Scientist: What surface does this binder cover?

Colleague: A mostly helical patch on a tetratricopeptide repeat protein from Actinomycetes, where aromatic and aliphatic side chains lie among aspartates. Every structure and binding verdict here is computed, not measured.

Scientist: The target sequence is: MFNPDVISSLALDWTGDPYGRFRWAEGLFAQKKYREAARELQALIAEVSDDLDVRHGLLDARLLLARAQYHAAHLTRAEETCRQILADHPTEAYAALLLGRSLERQSRRDEAALVMARARALGAEV

The starting 63-residue minibinder, our initial parent sequence, is: PLDPAAVAEVARFAEREYRRRGRASPFSLVLFRRFLLRAADRFGREPEFRDLAELFRRWARDL

Here is the predicted structure of the unmutated complex.
């Protein structure tokens, strides 16, 4: 789908264009290169987080980051990302679900149960 | 001045991404719109590519 050579083609004046970088990170995730995807997403989000035009769309990028961290078994980082998402988007059921799954994998059963109940109440399939 | 081969590669990439826009996330669309407008600004500086620049601006408005 995404061709990394397009980033190279854009190197004329557009090296590091945020769109190309996001499409690259999506490609890494699709290839199950979760650690690399998380690294790219974290850097991209940090770079664009102060841009008002982008801020309202950051939910999608942060959710992908949390998924990449979770699948990379970076469970504490996935937990932190999910909590940041929920601070800004308290009704995002998927973030609550992923937070609960991260806590389960950390053997934090009672905390996970509370968060999984929240996810279910928001409409997530548990 | 812009290399026409590089411009063609950018145009081919942008067309593929535009065709898939209905499957793109809101975040991806915001970034793609910005990419199109930046490319249009650069292409519009050269008479050879002004029609392409206008196409990119139209696509950006349609997103």
């Amino acid at each position: 789908m995404f061709n990394p050579d397009v980033i190279s083609s854009l190197a004329l004046d557009w090296t590091g264009d945020p769109y190309g970088r996001f499409r690259w990170a999506e490609g890494l995730f699709a290839q199950k290169k979760y650690r690399e995807a998380a690294r790219e997403l974290q850097a991209l989000i940090a770079e664009v987080s102060d841009d008002l035009d982008v801020r309202h769309g950051l939910l999608d990028a942060r959710l992908l980051l949390a998924r990449a961290q979770y699948h990379a078994a970076h469970l504490t980082r996935a937990e932190e990302t999910c909590r940041q998402i929920l601070a800004d988007h308290p009704t995002e059921a998927y973030a609550a679900l992923l937070l609960g799954r991260s806590l389960e994998r950390q053997s934090r059963r009672d905390e996970a149960a509370l968060v999984m109940a929240r996810a279910r109440a928001l409409g997530a399939e548990v | 001045p812009l290399d026409p081969a590089a411009v063609a590669e950018v145009a081919r990439f942008a067309e593929r991404e535009y065709r898939r826009r209905g499957r793109a996330s809101p975040f991806s669309l915001v970034l793609f719109r910005r990419f199109l407008l930046r490319a249009a600004d650069r292409f519009g500086r050269e008479p050879e590519f002004r029609d392409l620049a206008e196409l990119f601006r139209r696509w950006a408005r349609d997103l």

Binder F32, in helix 2, rests against target Y19. Is the F32W mutant a gain or a loss for binding?

Colleague: A large predicted loss. The binder cannot be placed reliably, so its new contacts are unknown. Tryptophan may be too bulky for the space beside that tyrosine.

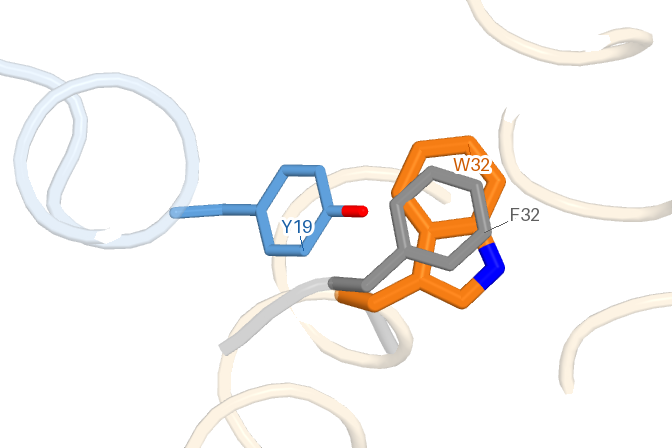
Binder substitution F32W near target Y19, with the old side chain gray, the new one orange and the target blue. Throughout, dashed lines are the polar contacts of just the one model drawn; some don't hold up in repeat predictions, and the text doesn't count them.

Scientist: Binder F13, in helix 1, touches target F2 and Y19, while binder R38, in helix 2, forms a salt bridge with target D17. Do F13H and R38E together favour or disfavour the complex?

Colleague: They strongly disfavour it in the prediction, leaving no trustworthy arrangement. Histidine is more polar than phenylalanine, and glutamate could repel the aspartate, so either might be responsible.

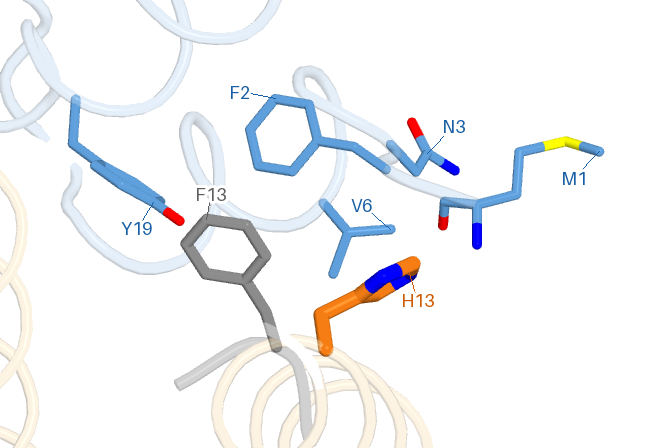
Binder F13H with target M1, F2, N3, V6 and Y19.

Scientist: In helix 2, binder F32 meets target Y19, and binder F35 meets target D17. Is binding worse or better with F32A plus F35M?

Colleague: Predicted to be far worse, with no dependable placement. Removing both rings probably strips away packing surface, though their effects cannot be separated.

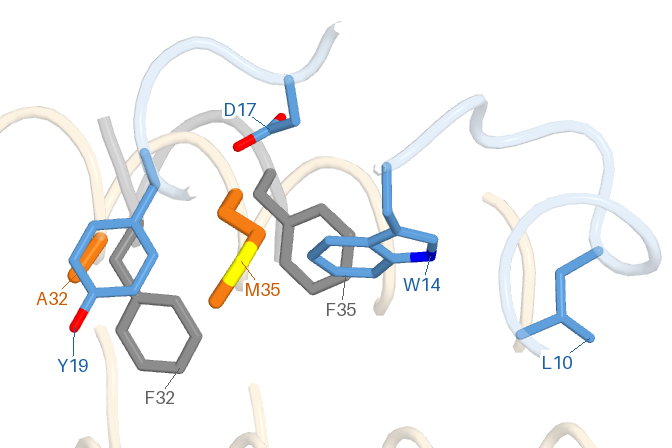
Binder F32A and F35M with target L10, W14, D17 and Y19.

Scientist: Binder A6, in helix 1, has no consistent target contact. Is A6I a gain or a loss?

Colleague: Seemingly neither; the prediction is a wash. Isoleucine finds no steady partner either, and the parent sequence stays.

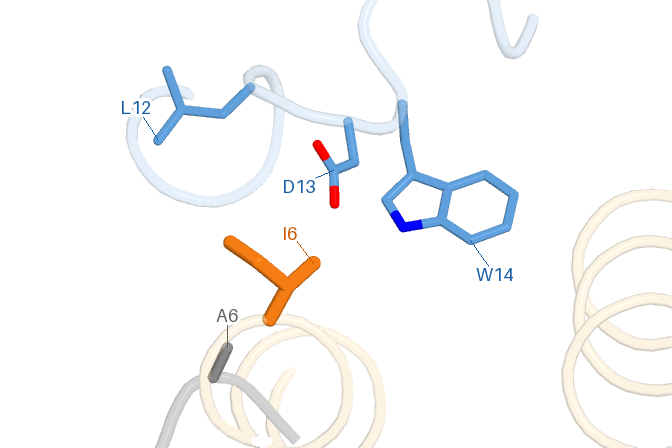
Binder A6I with target L12, D13 and W14.

Scientist: In helix 2, binder P26 grazes target D60, and binder L31 nestles against target P18, Y19 and F22. Is complex formation favoured or disfavoured by P26D with L31W?

Colleague: Heavily disfavoured, as modelled, and no reliable structure emerges. Aspartate might repel target D60, while tryptophan might crowd the leucine's site.

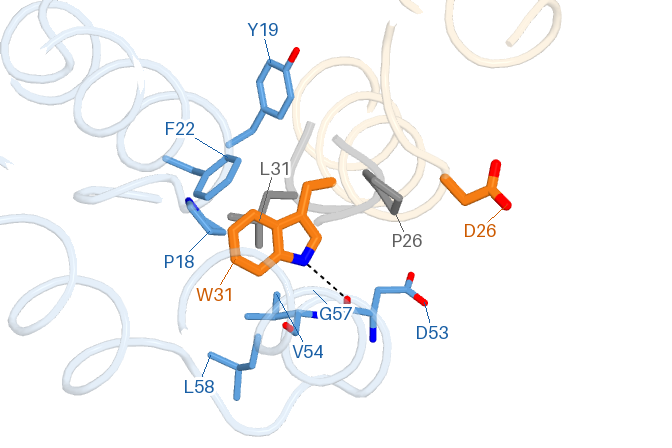
Binder P26D and L31W with target residues including P18, Y19, F22 and V54.

Scientist: Is binding worse or better with L31W alone, replacing that same leucine?

Colleague: Predicted to be worse, though less severely. Tryptophan keeps the leucine's partners and reaches target L44 and V54, but binder F27 loses target L58 and A61. The larger ring seems to compete with its neighbour, and P26D probably added to the earlier damage.

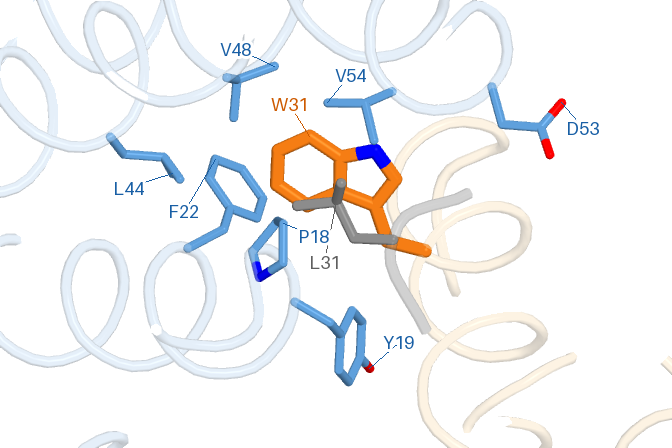
Binder L31W with target residues including P18, Y19, F22, L44 and V54.

Scientist: Binder A39, in helix 2, only brushes target W14. Is A39F a gain or a loss?

Colleague: A predicted gain, and this mutant becomes the parent sequence. Phenylalanine lies against target L12 and W14, apparently covering hydrophobic surface that alanine could hardly reach. Binder F35 also picks up target Y19.

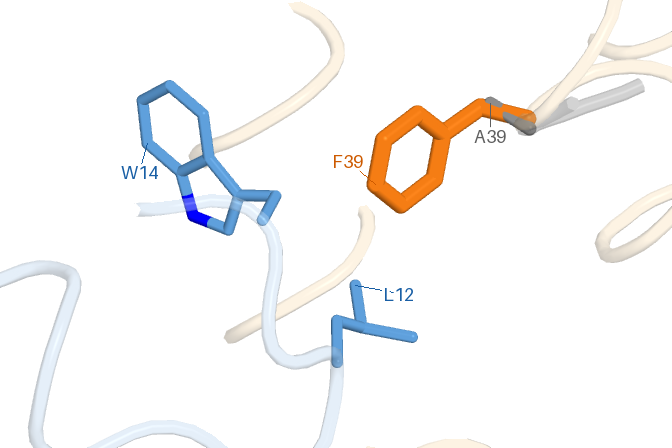
Binder A39F with target L12 and W14.

Scientist: Binder E9, in helix 1, now touches target L10, and binder F32 still meets target Y19. Do E9Q and F32L favour or disfavour the complex?

Colleague: Neither, by the prediction, so they are not kept. Glutamine has no stable contact, while leucine maintains the packing on target Y19. Position 32 apparently can manage without an aromatic ring.

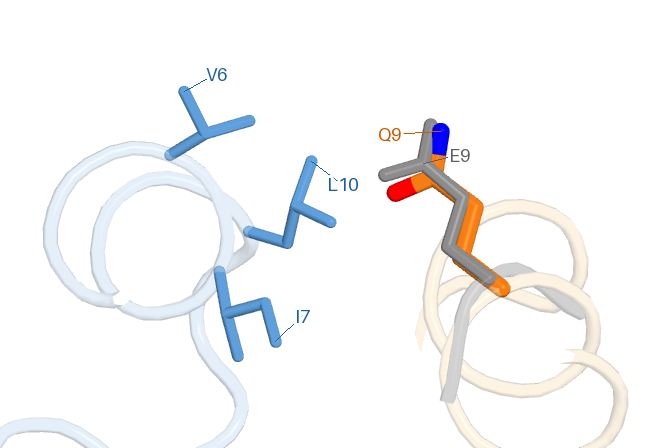
Binder E9Q with target V6, I7 and L10.

Scientist: Binder A6 now sits against target L10 and L12, and binder P26 skims target D60. Is binding worse or better with A6Q plus P26S?

Colleague: Predicted binding is about unchanged, and the parent sequence stays. Glutamine just grazes target L10, and serine skims target D60 as proline did. Neither contact seems to contribute much here.

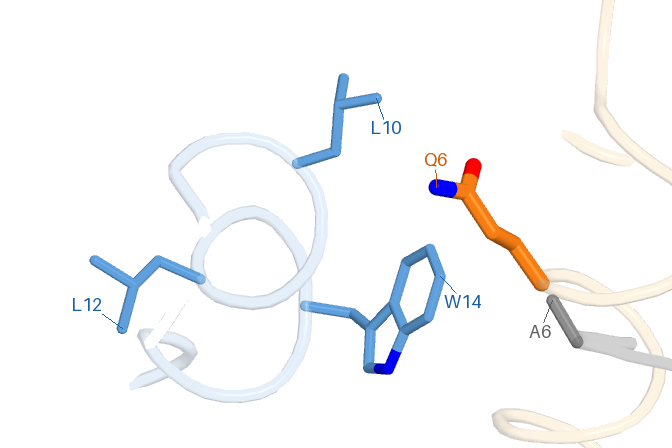
Binder A6Q with target L10, L12 and W14.

Scientist: Binder R34, in helix 2, forms a salt bridge with target D51 and leans on target V54. Is R34F a gain or a loss?

Colleague: A computed wash, so arginine remains. Phenylalanine lies against target D53 and V54, while binder F27 loses that valine. The new packing may offset the missing salt bridge.

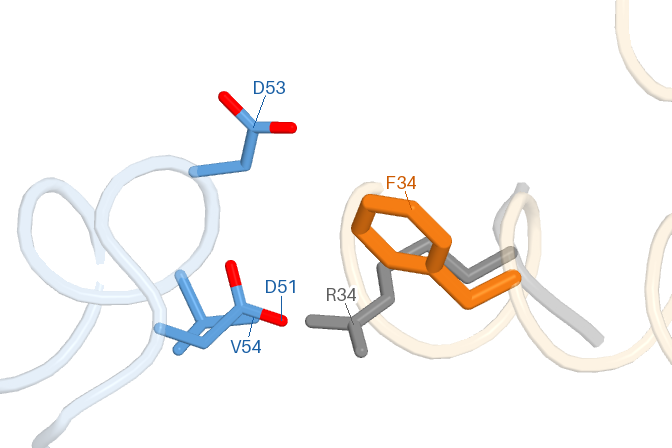
Binder R34F with target D51, D53 and V54.

Scientist: Binder S28, in helix 2, lightly touches target Y19, F22 and R23. Is complex formation favoured or disfavoured by S28G?

Colleague: Favoured in the prediction, and S28G joins the parent sequence. Glycine only brushes target Y19 and F22, but binder S25 gains a hydrogen bond to target D60, binder P26 settles against that aspartate, and binder F27 trades packing there for target L44. Removing the side chain may let this end of the helix seat better.

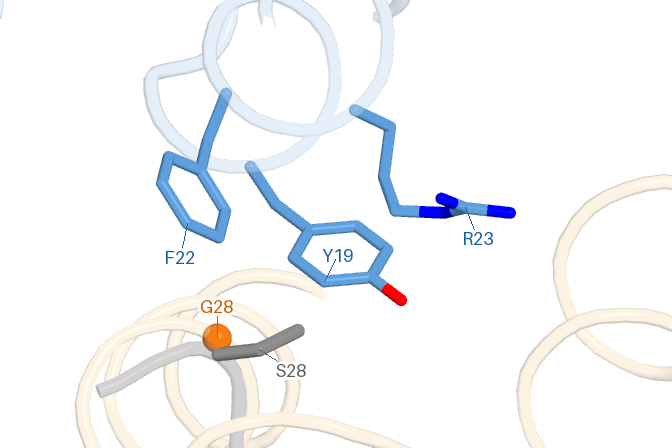
Binder S28G with target Y19, F22 and R23.

Scientist: Binder A6 now barely reaches target I7 and L10. Is binding worse or better with A6V?

Colleague: Neither, as computed. Valine contacts target L12, apparently too modest an addition to matter, and is not carried forward.

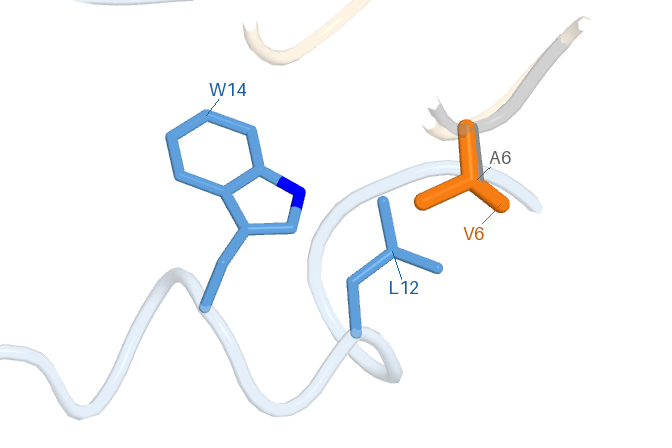
Binder A6V with target L12 and W14, the old binder laid onto the new pose.

Scientist: Binder R34 still pairs with target D51 and touches target V54. Is R34K a gain or a loss?

Colleague: Neither is predicted, so the parent sequence stands. Lysine forms salt bridges with target D51 and D53 but gives up the valine, plausibly an even exchange.

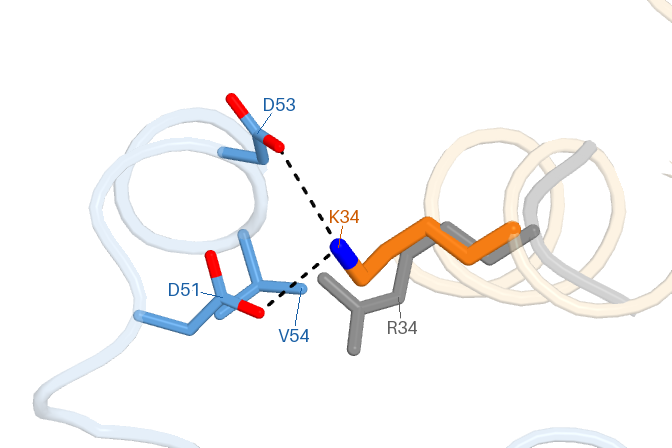
Binder R34K with target D51, D53 and V54.

Scientist: Binder A6 grazes target I7 and L10, and binder R38 pairs with target D17. Do A6I and R38K together favour or disfavour the complex?

Colleague: They favour it, as modelled, and both enter the parent sequence. Isoleucine fits against target L10, A11 and W14. Lysine keeps the salt bridge and hydrogen-bonds to the backbone of target D13, which also gains a salt bridge from binder R42. Either substitution could be helping, since A6I alone was neutral but on an earlier parent sequence.

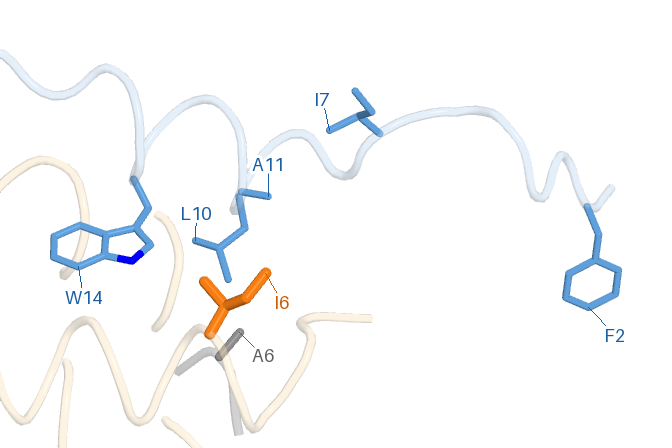
Binder A6I with target F2, I7, L10, A11 and W14.

Scientist: Binder F13 now rests on target W14 and Y19, while binder R34 holds target D51 and V54. Is binding worse or better with F13I plus R34N?

Colleague: Predicted to be far worse. Isoleucine has no lasting contact, asparagine scarcely reaches the arginine's partners, and the binder shifts, with its I6 leaving target L10, A11 and W14. The earlier tolerance at position 34 points toward the lost ring, without proving it.

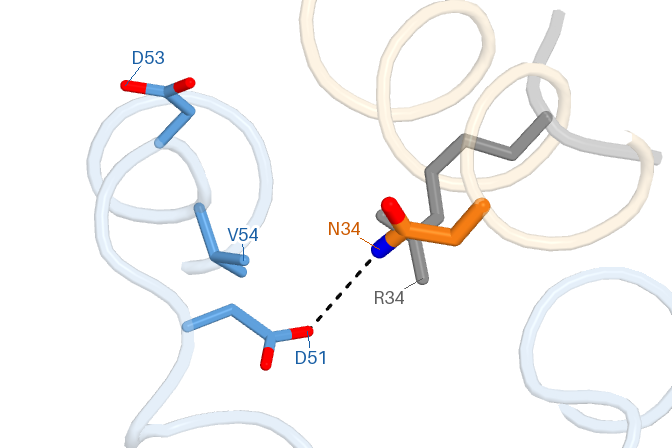
Binder R34N with target D51, D53 and V54.

Scientist: Binder P26 sits against target D60, and binder F32 against target Y19. Is P26H with F32H a gain or a loss?

Colleague: A large computed loss. Binder H26 makes a backbone hydrogen bond with target D60, and binder H32 still meets target Y19, but binder I6 loses target A11 and W14. The local contacts explain little; added polarity at 32 or the loss of proline's rigidity might matter.

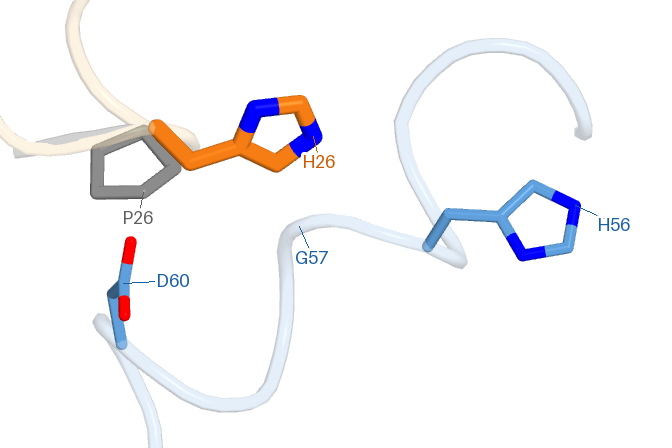
Binder P26H with target H56, G57 and D60.

Scientist: Binder F39 now covers target L10, D13 and W14. Is complex formation favoured or disfavoured by F39I?

Colleague: Strongly disfavoured in the prediction. Isoleucine merely brushes target L12, and binder I6 and E9 both lose their packing on target W14. Hydrophobicity alone seems insufficient without the ring's reach and flat face.

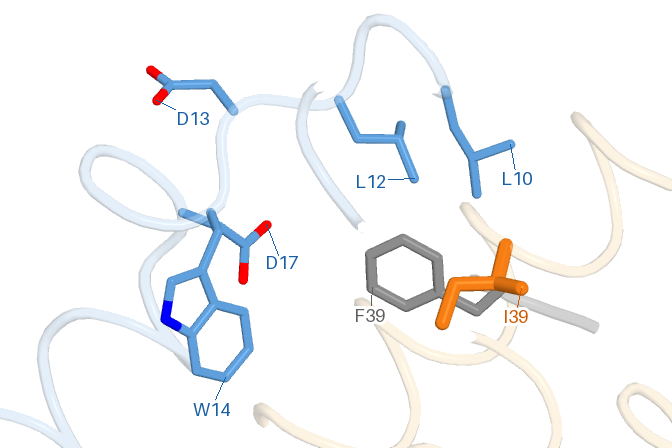
Binder F39I with target L10, L12, D13, W14 and D17.

Scientist: Binder F13 lies against target W14 and Y19. Is binding worse or better with F13A?

Colleague: Worse, as predicted. Alanine keeps target W14 but loses target Y19, and binder I6 slips off the tryptophan. The phenylalanine probably helps by spanning both target rings.

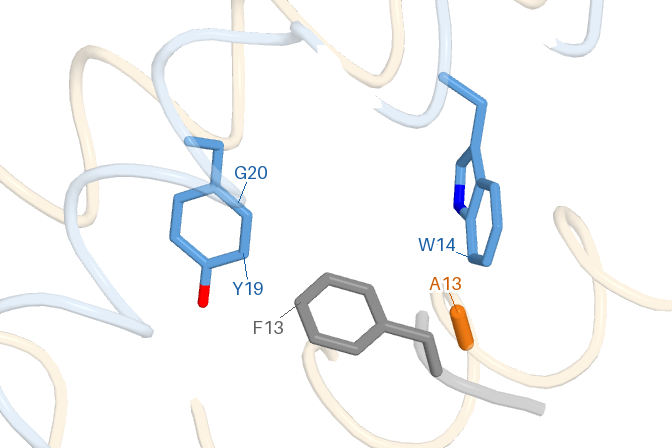
Binder F13A with target W14, Y19 and G20.

Scientist: Which design comes out best overall?

Colleague: The one carrying A6I, S28G, R38K and A39F. It is predicted to bind far better than the start, with a confidently modelled interface. Its sequence is: PLDPAIVAEVARFAEREYRRRGRASPFGLVLFRRFLLKFADRFGREPEFRDLAELFRRWARDL

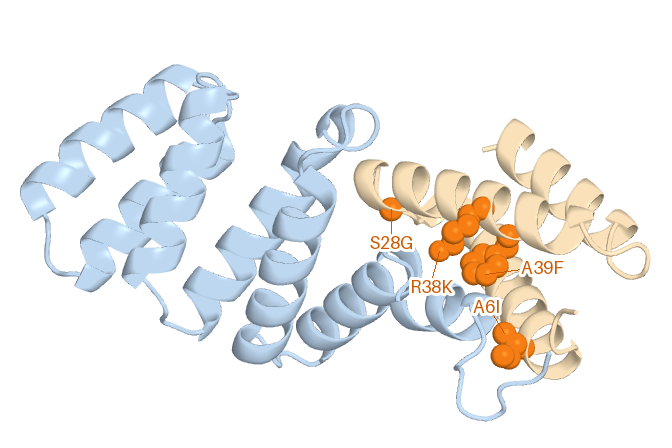
The final complex, with the target pale blue, the binder pale orange and side chains that differ from the start as orange spheres.

Scientist: What does this target want from a binder?

Colleague: The predictions favour hydrophobic cover around target W14 and Y19. Binder F13 and F35 span both rings, while binder F39 and I6 cover target L10 and W14. Phenylalanine is preferred at binder positions 13 and 39, and position 32 appears to accept phenylalanine or leucine. Further along, binder L31 fits against target P18, Y19 and F22, and binder F27, never varied, lies among target F22, V48, V54, L58 and A61. Beside it, glycine does better than serine at 28.

Around that core, the favoured design meets aspartates with positive or hydrogen-bonding groups: binder K38 with target D17, binder R42 with target D13, and binder S25 with target D60. Binder position 34 is more permissive, taking arginine, lysine or phenylalanine.

The predictions argue against tryptophan at binder positions 31 or 32 and against shrinking the side chains at 13 or 39. More tentatively, because these came in paired substitutions, they discourage alanine or histidine at 32 and acidic residues at 26 or 38, which face target aspartates.